The target is Selenoprotein F/M domain-containing protein from Babesia.

Target sequence: MRSNAAKRIDRMLTFRPMPLNQLKKIEVTYARNNECVSDFVRDLVPLMAYGNKHIVFRTKTVEAEEEEYCALSLNSGSNTTLNLKLYRYPLQILQRILDIAGTEAEDTRNS

Starting minibinder sequence: SEEEKRRELEAMAEDFIDLGKDLKRRIDRLEAAYGDDPGAPEMQSYIRFLKTNLGIFRRVLKRVLRRARRKGWSAEQFAAVFEAELAIALAAQ

Co-folded model of the target and the binder:
């Protein structure tokens, strides 16, 4: 179990703002045996949440036969659903979310 | 006691060493997925950021732990000095 000091140090080493300014809510529904999504939820979601306090995060585990999806709700009112069975690596999920919800913030110098 | 104090110091050091091992595993997974992917430049940049920080973390940890052992610091003194020196080293990037 990691001490409070180690938790603070982990944040210092890993925190880099990942702008998801267009994202209002993210819901992740996945099977416990899906190692890719489990790693995404464990390793990447905390970084996303830490850098984007405005986002409501919901995670839920289901049985293996059930649908696995990530529902993205944008500030615009648009909704997008990702099929979590399609990804092999956790960063693929994050990159797709950044493509959907982070593009306007990332491209401000082009706008 | 001094023996209990030293045991607590070494336990804190091991906790930080384990953090470094865990971060290395996370970096290795990221590099396997995106290390050579020209379509993911922000992820490649993030991987480099993590690698740099892990290197600094390990160097500062080695230096401060050696000093803590020599000076007989408590675990709390060790952790406080380490966090402060790590923060300075990371900021000097």
């Amino acid at each position: 179990m990691r001490s409070n000091a180690a938790k603070r140090i982990d944040r210092m080493l890993t925190f880099r703002p990942m702008p998801l300014n267009q994202l209002k809510k993210i819901e992740v529904t996945y099977a416990r045996n899906n190692e890719c999504v489990s790693d995404f939820v464990r390793d990447l979601v905390p970084l996303m949440a830490y850098g984007n306090k405005h986002i409501v995060f919901r995670t839920k585990t289901v049985e293996a036969e059930e649908e696995e999806y990530c529902a993205l709700s944008l500030n615009s009112g648009s909704n997008t659903t990702l099929n979590l069975k399609l990804y092999r690596y956790p960063l693929q999920i994050l990159q797709r979310i950044l493509d959907i919800a982070g593009t306007e913030a990332e491209d401000t110098r082009n706008s | 006691s001094e023996e209990e104090k030293r045991r607590e110091l070494e336990a804190m050091a091991e906790d930080f060493i384990d953090l470094g091992k865990d971060l290395k595993r996370r970096i290795d997974r990221l590099e396997a997925a995106y290390g050579d992917d020209p379509g993911a430049p922000e992820m490649q940049s993030y991987i480099r950021f993590l690698k740099t920080n892990l290197g600094i973390f390990r160097r500062v940890l080695k230096r401060v732990l050696r000093r803590a052992r020599r000076k007989g610091w408590s675990a709390e003194q060790f952790a406080a000095v380490f966090e402060a020196e790590l923060a300075i080293a990371l900021a000097a990037q």

Every structure and effect described here is a computed prediction, and none comes from a binding measurement.

## E83K

Binder Glu83, on helix 3, forms a salt bridge with target Arg8 and touches Ile9. Does E83K cost any binding?

No, predicted binding holds, and the starting design remains the template, the best design so far. Lys83 lies against target Arg8 and Met12 despite sharing the arginine's charge, which suggests the salt bridge is dispensable.

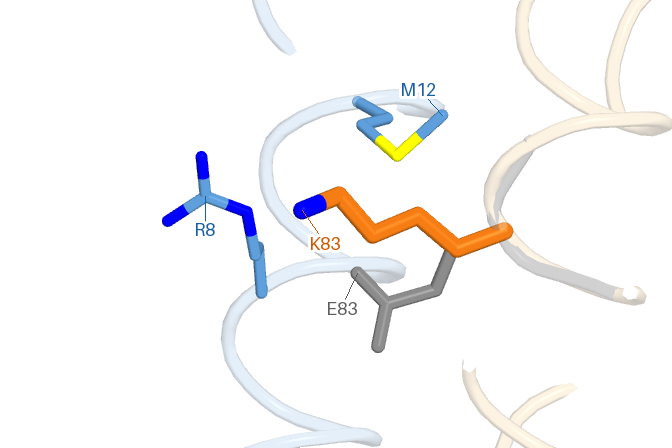
E83K beside target Arg8 and Met12, with the old binder overlaid on the new pose, the old side chain gray, the new one orange and target residues blue. The close-ups each come from a single predicted structure, whose polar contacts are dashed; the discussion ignores those that don't recur across predictions.

## Y34H+S45A

Binder Tyr34 (helix 1) touches target Leu91 and Gln92, hydrogen-bonding to the latter's backbone, while binder Ser45 (helix 2) hydrogen-bonds to target Arg16. Would Y34H+S45A count as affinity-maturing?

No, predicted affinity stays flat and the template stands. His34 has no lasting target contact and Ala45 only grazes target Arg16, so the lost interactions seem to matter little in this template.

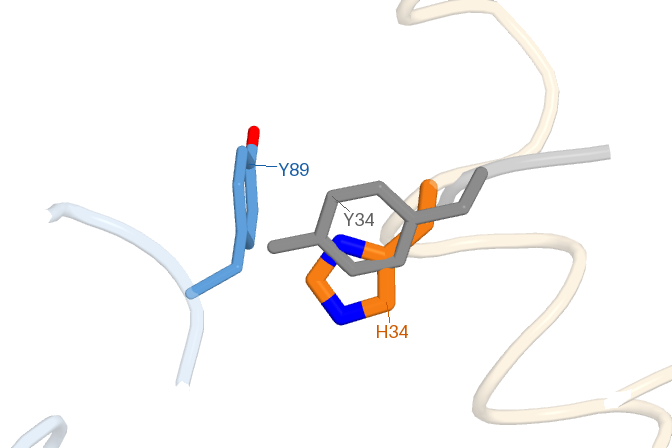
Y34H near target Tyr89, with the old binder overlaid on the new pose.

## L86Y

Binder Leu86, on helix 3, nestles against target Ile9, Met12 and Leu13. How should the L86Y candidate rank against the template?

Below it in predicted binding, so it is dropped. No reliable bound arrangement emerges; a larger ring with a polar tip probably fits this nonpolar patch poorly.

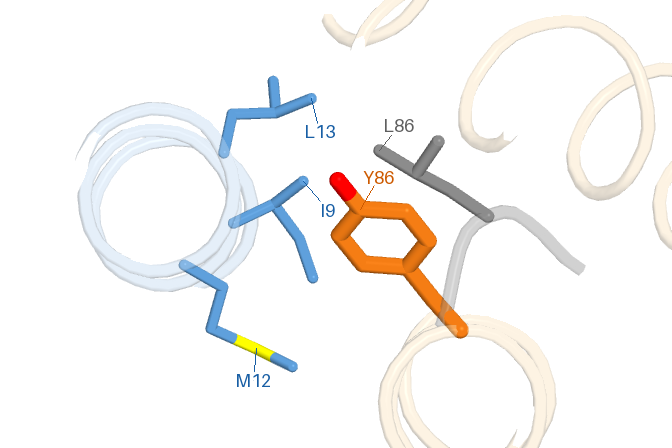
L86Y with target Ile9, Met12 and Leu13.

## Y46P

Binder Tyr46, on helix 2, hydrogen-bonds to the target's Thr14 backbone and contacts its Arg16, Met18 and Leu47. With Y46P, is binding tightened or loosened?

Loosened, the prediction says, and Tyr46 stays. The complex cannot be modelled with confidence. Proline removes the ring and hydroxyl and may also distort the helix.

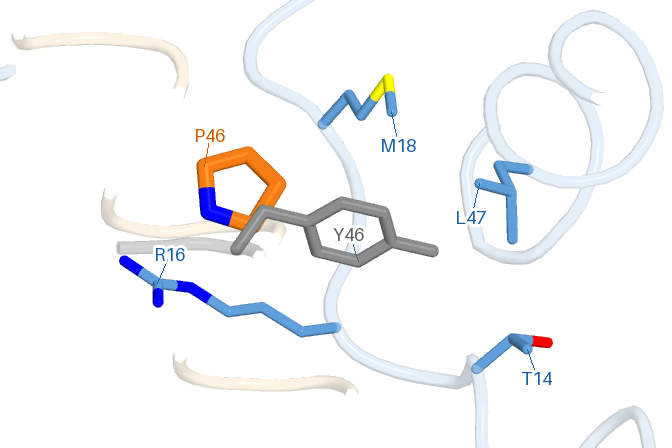
Y46P with target Thr14, Arg16, Met18 and Leu47.

## D22E+A33V

On binder helix 1, Asp22 brushes target Arg2 and Ala33 rests against target Tyr89. Does D22E+A33V disrupt association?

No, modelled association is essentially unaffected, and the template is unchanged. The longer Glu22 forms a salt bridge with target Arg2, and Val33 meets target Leu91, without evident net benefit.

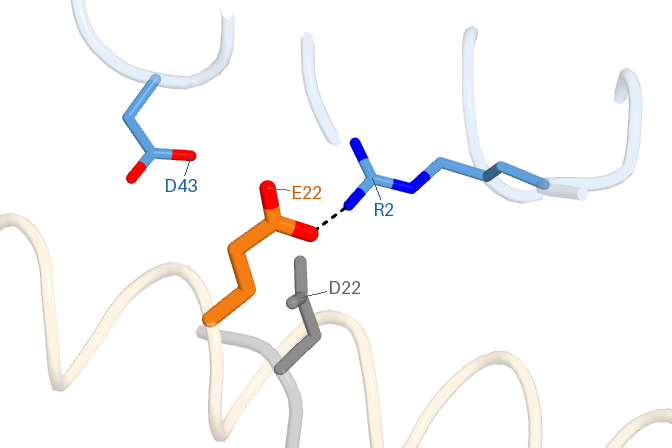
D22E with target Arg2 and Asp43.

## Y46M+N53Y

Binder Tyr46 hydrogen-bonds to the target backbone at Thr14. Further along helix 2, Asn53 does likewise at target Leu13 and leans against it. Does Y46M+N53Y improve binding, or is it a liability?

It is a predicted liability and is discarded. The candidate has no dependable pose. Losing both hydrogen bonds is a plausible cause, though neither substitution can be singled out.

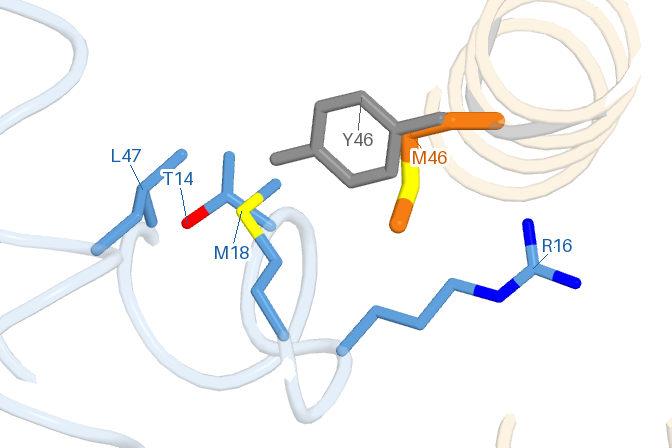
Y46M overlaid on the earlier design's pose, with target Thr14, Arg16, Met18 and Leu47.

## P41K

Binder Pro41, early in helix 2, makes no consistent target contact. Does P41K cost any binding?

No, it gains predicted binding and becomes the template. Lys41 also lacks a steady partner, but neighboring Glu42 now forms a salt bridge with target Arg16 and touches Pro19, while binder Ser45 loses its backbone hydrogen bond to that arginine. The benefit is probably indirect, with proline's removal letting the helix settle differently.

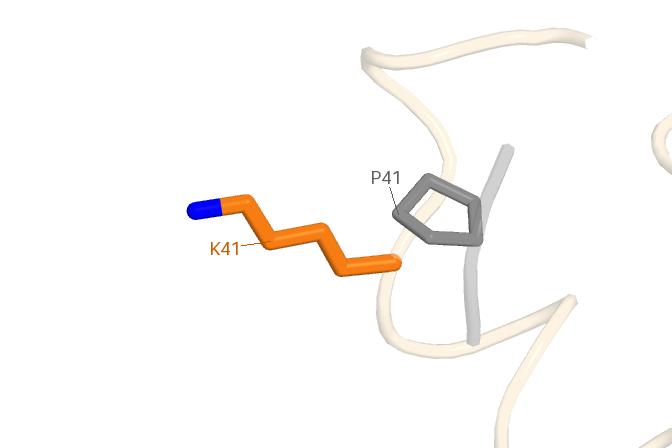
P41K, with no target residue close enough to draw.

## F49W+E83D

Binder Phe49, on helix 2, covers target Thr14, Phe15 and Arg16, and binder Glu83 contacts target Arg8 and Ile9. Would F49W+E83D mature affinity?

No, computed affinity stays flat, and neither substitution is kept. Trp49 additionally reaches target Leu13, and Asp83 retains the bridge to target Arg8. Losses elsewhere, including binder Glu42's salt bridge, may offset the broader ring.

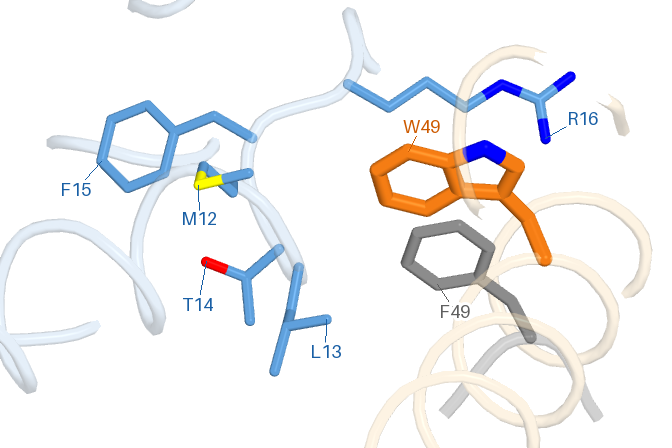
F49W with target Met12 through Arg16.

## E42F+E83P

Binder Glu42 pairs with target Arg16 and touches Pro19 and Leu98, while binder Glu83 pairs with target Arg8. Where does E42F+E83P rank?

Level with the template in predicted binding, so it is not adopted. Phe42 meets target Met18 and Leu98, and Pro83 meets target Arg8 and Ile9. Nonpolar contact may compensate for the lost salt bridges.

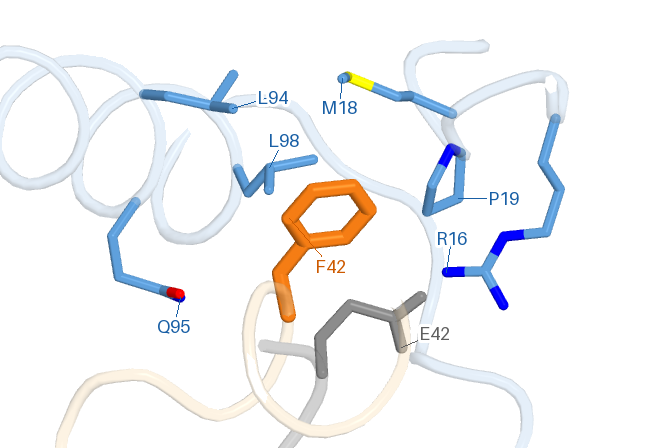
E42F with target Arg16, Met18, Pro19 and Leu98 among the residues drawn.

## D37H+E42W

Binder Asp37 sits in a loop with no regular partner, and binder Glu42 still engages target Arg16, Pro19 and Leu98. Does D37H+E42W tighten or loosen binding?

It tightens predicted binding, and both substitutions enter the template. His37 reaches target Tyr89, Trp42 lies against target Met18 and Leu98, and binder Ser45 regains its backbone hydrogen bond. The new rings likely bury more surface, although their separate contributions are unknown.

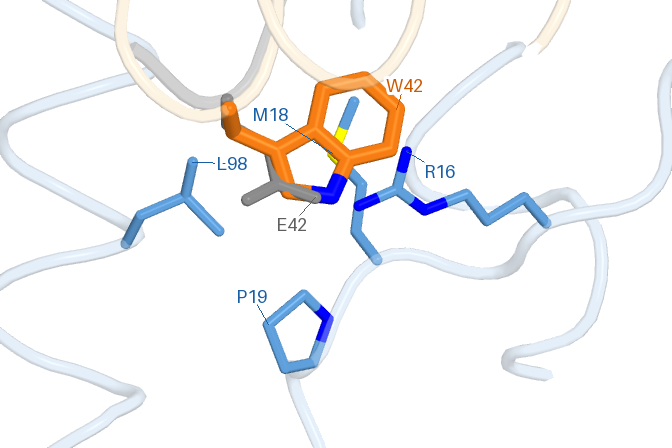
E42W with target Arg16, Met18, Pro19 and Leu98, the old binder overlaid on the new pose.

## F57V+L90M

Binder Phe57 (helix 2) touches target Ile9 and Leu13, and binder Leu90 (helix 3) touches target Met12 and Leu13. Does F57V+L90M disrupt association?

No, association is predicted to improve, making this the template. Val57 keeps only target Leu13, Met90 keeps the leucine's partners, and binder Phe49 now reaches target Leu13. Less bulk and more flexibility may together improve the fit around that residue.

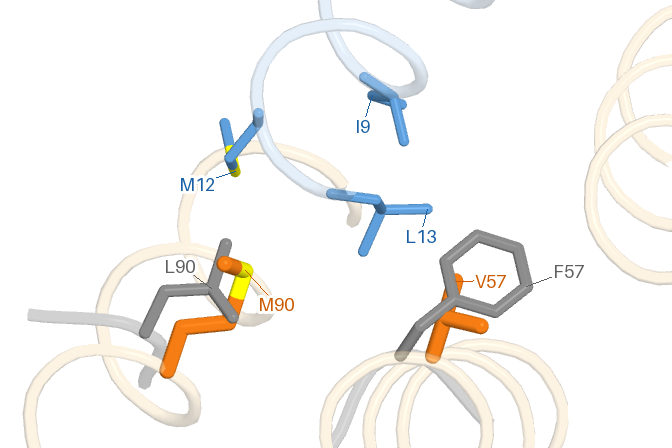
F57V and L90M with target Ile9, Met12 and Leu13.

## H37N+W42L

In this template, binder His37 touches target Tyr89 and Leu91, and binder Trp42 touches target Met18. Is H37N+W42L an improvement or a liability?

It is a large liability for predicted binding and is rejected. Asn37 loses steady contact, Leu42 shifts to target Leu94 and Leu98, and binder Tyr34 loses a hydrogen bond to target Asp43. One or both replaced rings apparently help seat this end of the binder.

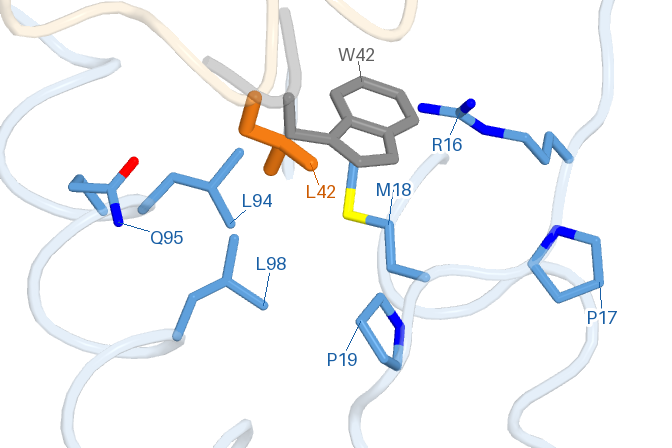
W42L with target residues including Met18, Leu94 and Leu98.

## L19F

Binder Leu19, on helix 1, fits among target Arg2, Ala6, Ile9 and Asp10. Does L19F cost any binding?

Yes, much predicted binding is lost, so leucine stays. Phe19 contacts target Ile9, Asp10 and Leu13, while binder Leu23 loses target Leu13 and more distant contacts also break. The ring probably crowds a snug site and shifts the binder.

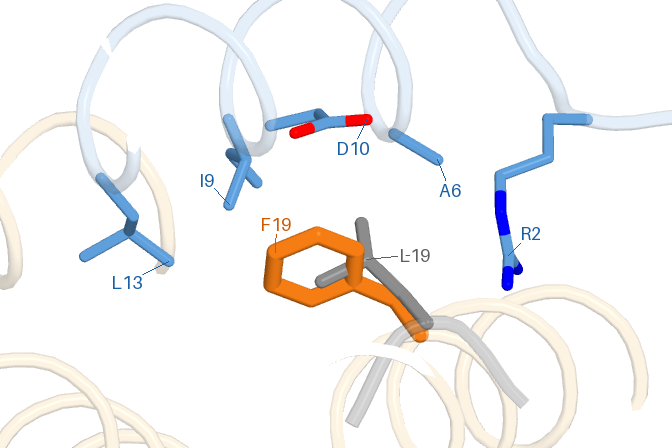
L19F with target Arg2, Ala6, Ile9, Asp10 and Leu13.

## H37D+L86F

Binder His37 lies against target Tyr89 and Leu91, and binder Leu86 against target Ile9, Met12 and Leu13. Would H37D+L86F be affinity-maturing?

No, it sharply erodes predicted affinity, and the template stands. Asp37 disengages, binder Tyr34 again loses target Asp43, and binder Phe86 and Phe16 both miss target Ile9. Either substitution could be responsible, since earlier candidates that replaced His37 or enlarged Leu86 also fell behind.

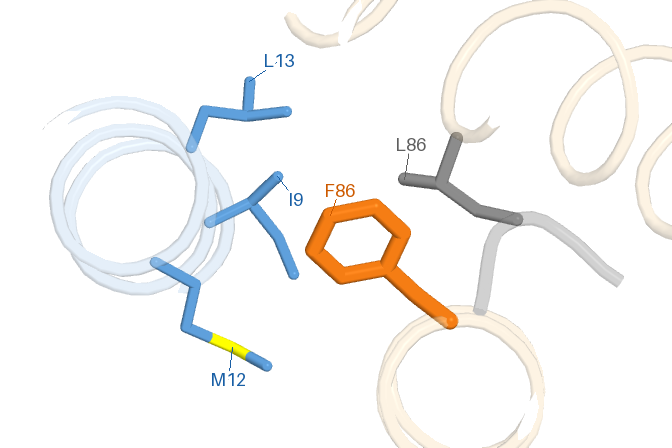
L86F with target Ile9, Met12 and Leu13.

## F49Y+E83Y

Binder Phe49 spans target Leu13 through Arg16, while binder Glu83 bridges to target Arg8 and touches Ile9 and Met12. How should F49Y+E83Y rank?

Far below the template in computed binding, so it is set aside. Tyr49 hydrogen-bonds to the target's Phe15 backbone but rests only on Arg16, and Tyr83 touches target Arg8 and Met12. The new hydrogen bond may draw Tyr49 out of its seat, though bulk at binder position 83 could also contribute.

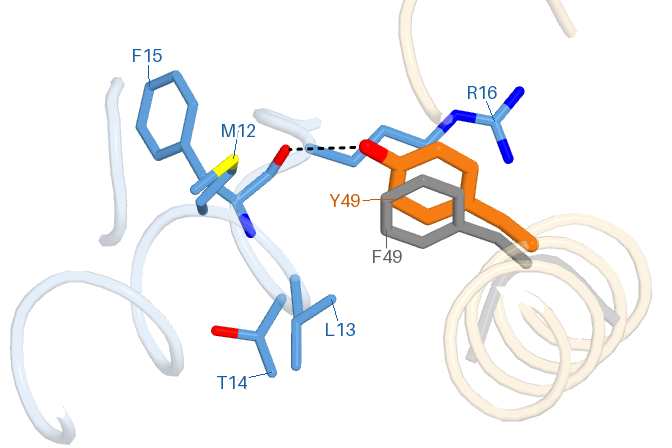
F49Y with target Met12 through Arg16.

## A40G+E83I

Binder Ala40, in a loop, touches target Leu91, and binder Glu83 still meets target Arg8, Ile9 and Met12. With A40G+E83I, is binding tightened or loosened?

Tightened, by the look of the prediction, and both substitutions are kept. Gly40 gives up its contact, while Ile83 spreads across target Ala5, Arg8, Ile9 and Met12. Nonpolar coverage plausibly outweighs the salt bridge, but glycine's flexibility may also help.

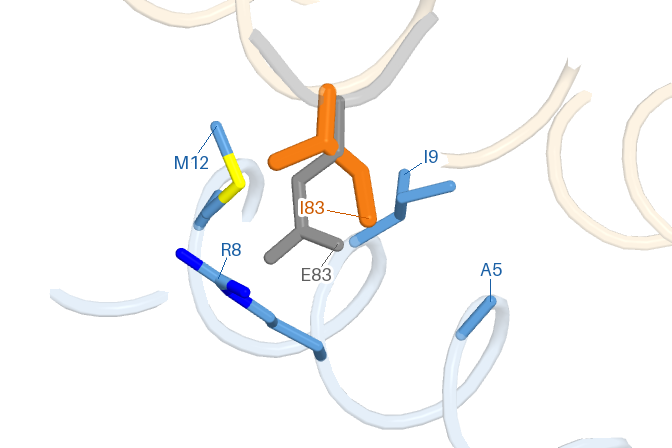
E83I with target Ala5, Arg8, Ile9 and Met12.

## What does this target want from a binder?

The best design carries D37H+A40G+P41K+E42W+F57V+E83I+L90M. It is predicted to bind far better than the start, with a confidently modelled interface.

Final sequence: SEEEKRRELEAMAEDFIDLGKDLKRRIDRLEAAYGDHPGGKWMQSYIRFLKTNLGIVRRVLKRVLRRARRKGWSAEQFAAVFIAELAIAMAAQ

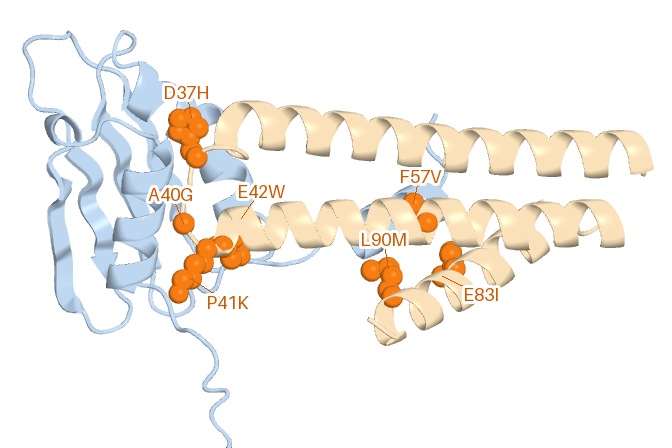
The final complex, with the target pale blue, the binder pale orange and side chains that differ from the start as orange spheres.

The predictions favor moderately sized nonpolar side chains around target Ile9, Met12 and Leu13, supplied by binder Leu19, Val57, Ile83, Leu86 and Met90. Along target Leu13 through Met18, they favor keeping binder Tyr46 and Asn53, which hydrogen-bond to the target backbone, and the rings of Phe49 and Trp42. They also favor binder His37 together with Trp42, although His37 shows no steady contact in the final complex, and lysine over proline at binder position 41.

Salt bridges at binder positions 42 and 83 appear replaceable. The predictions argue against phenylalanine at binder position 19, tyrosine at 86 and proline at 46. Less certainly, because these substitutions come in pairs, they also argue against replacing His37, methionine at 46, phenylalanine at 86, leucine at 42 and tyrosine at 49, 53 or 83.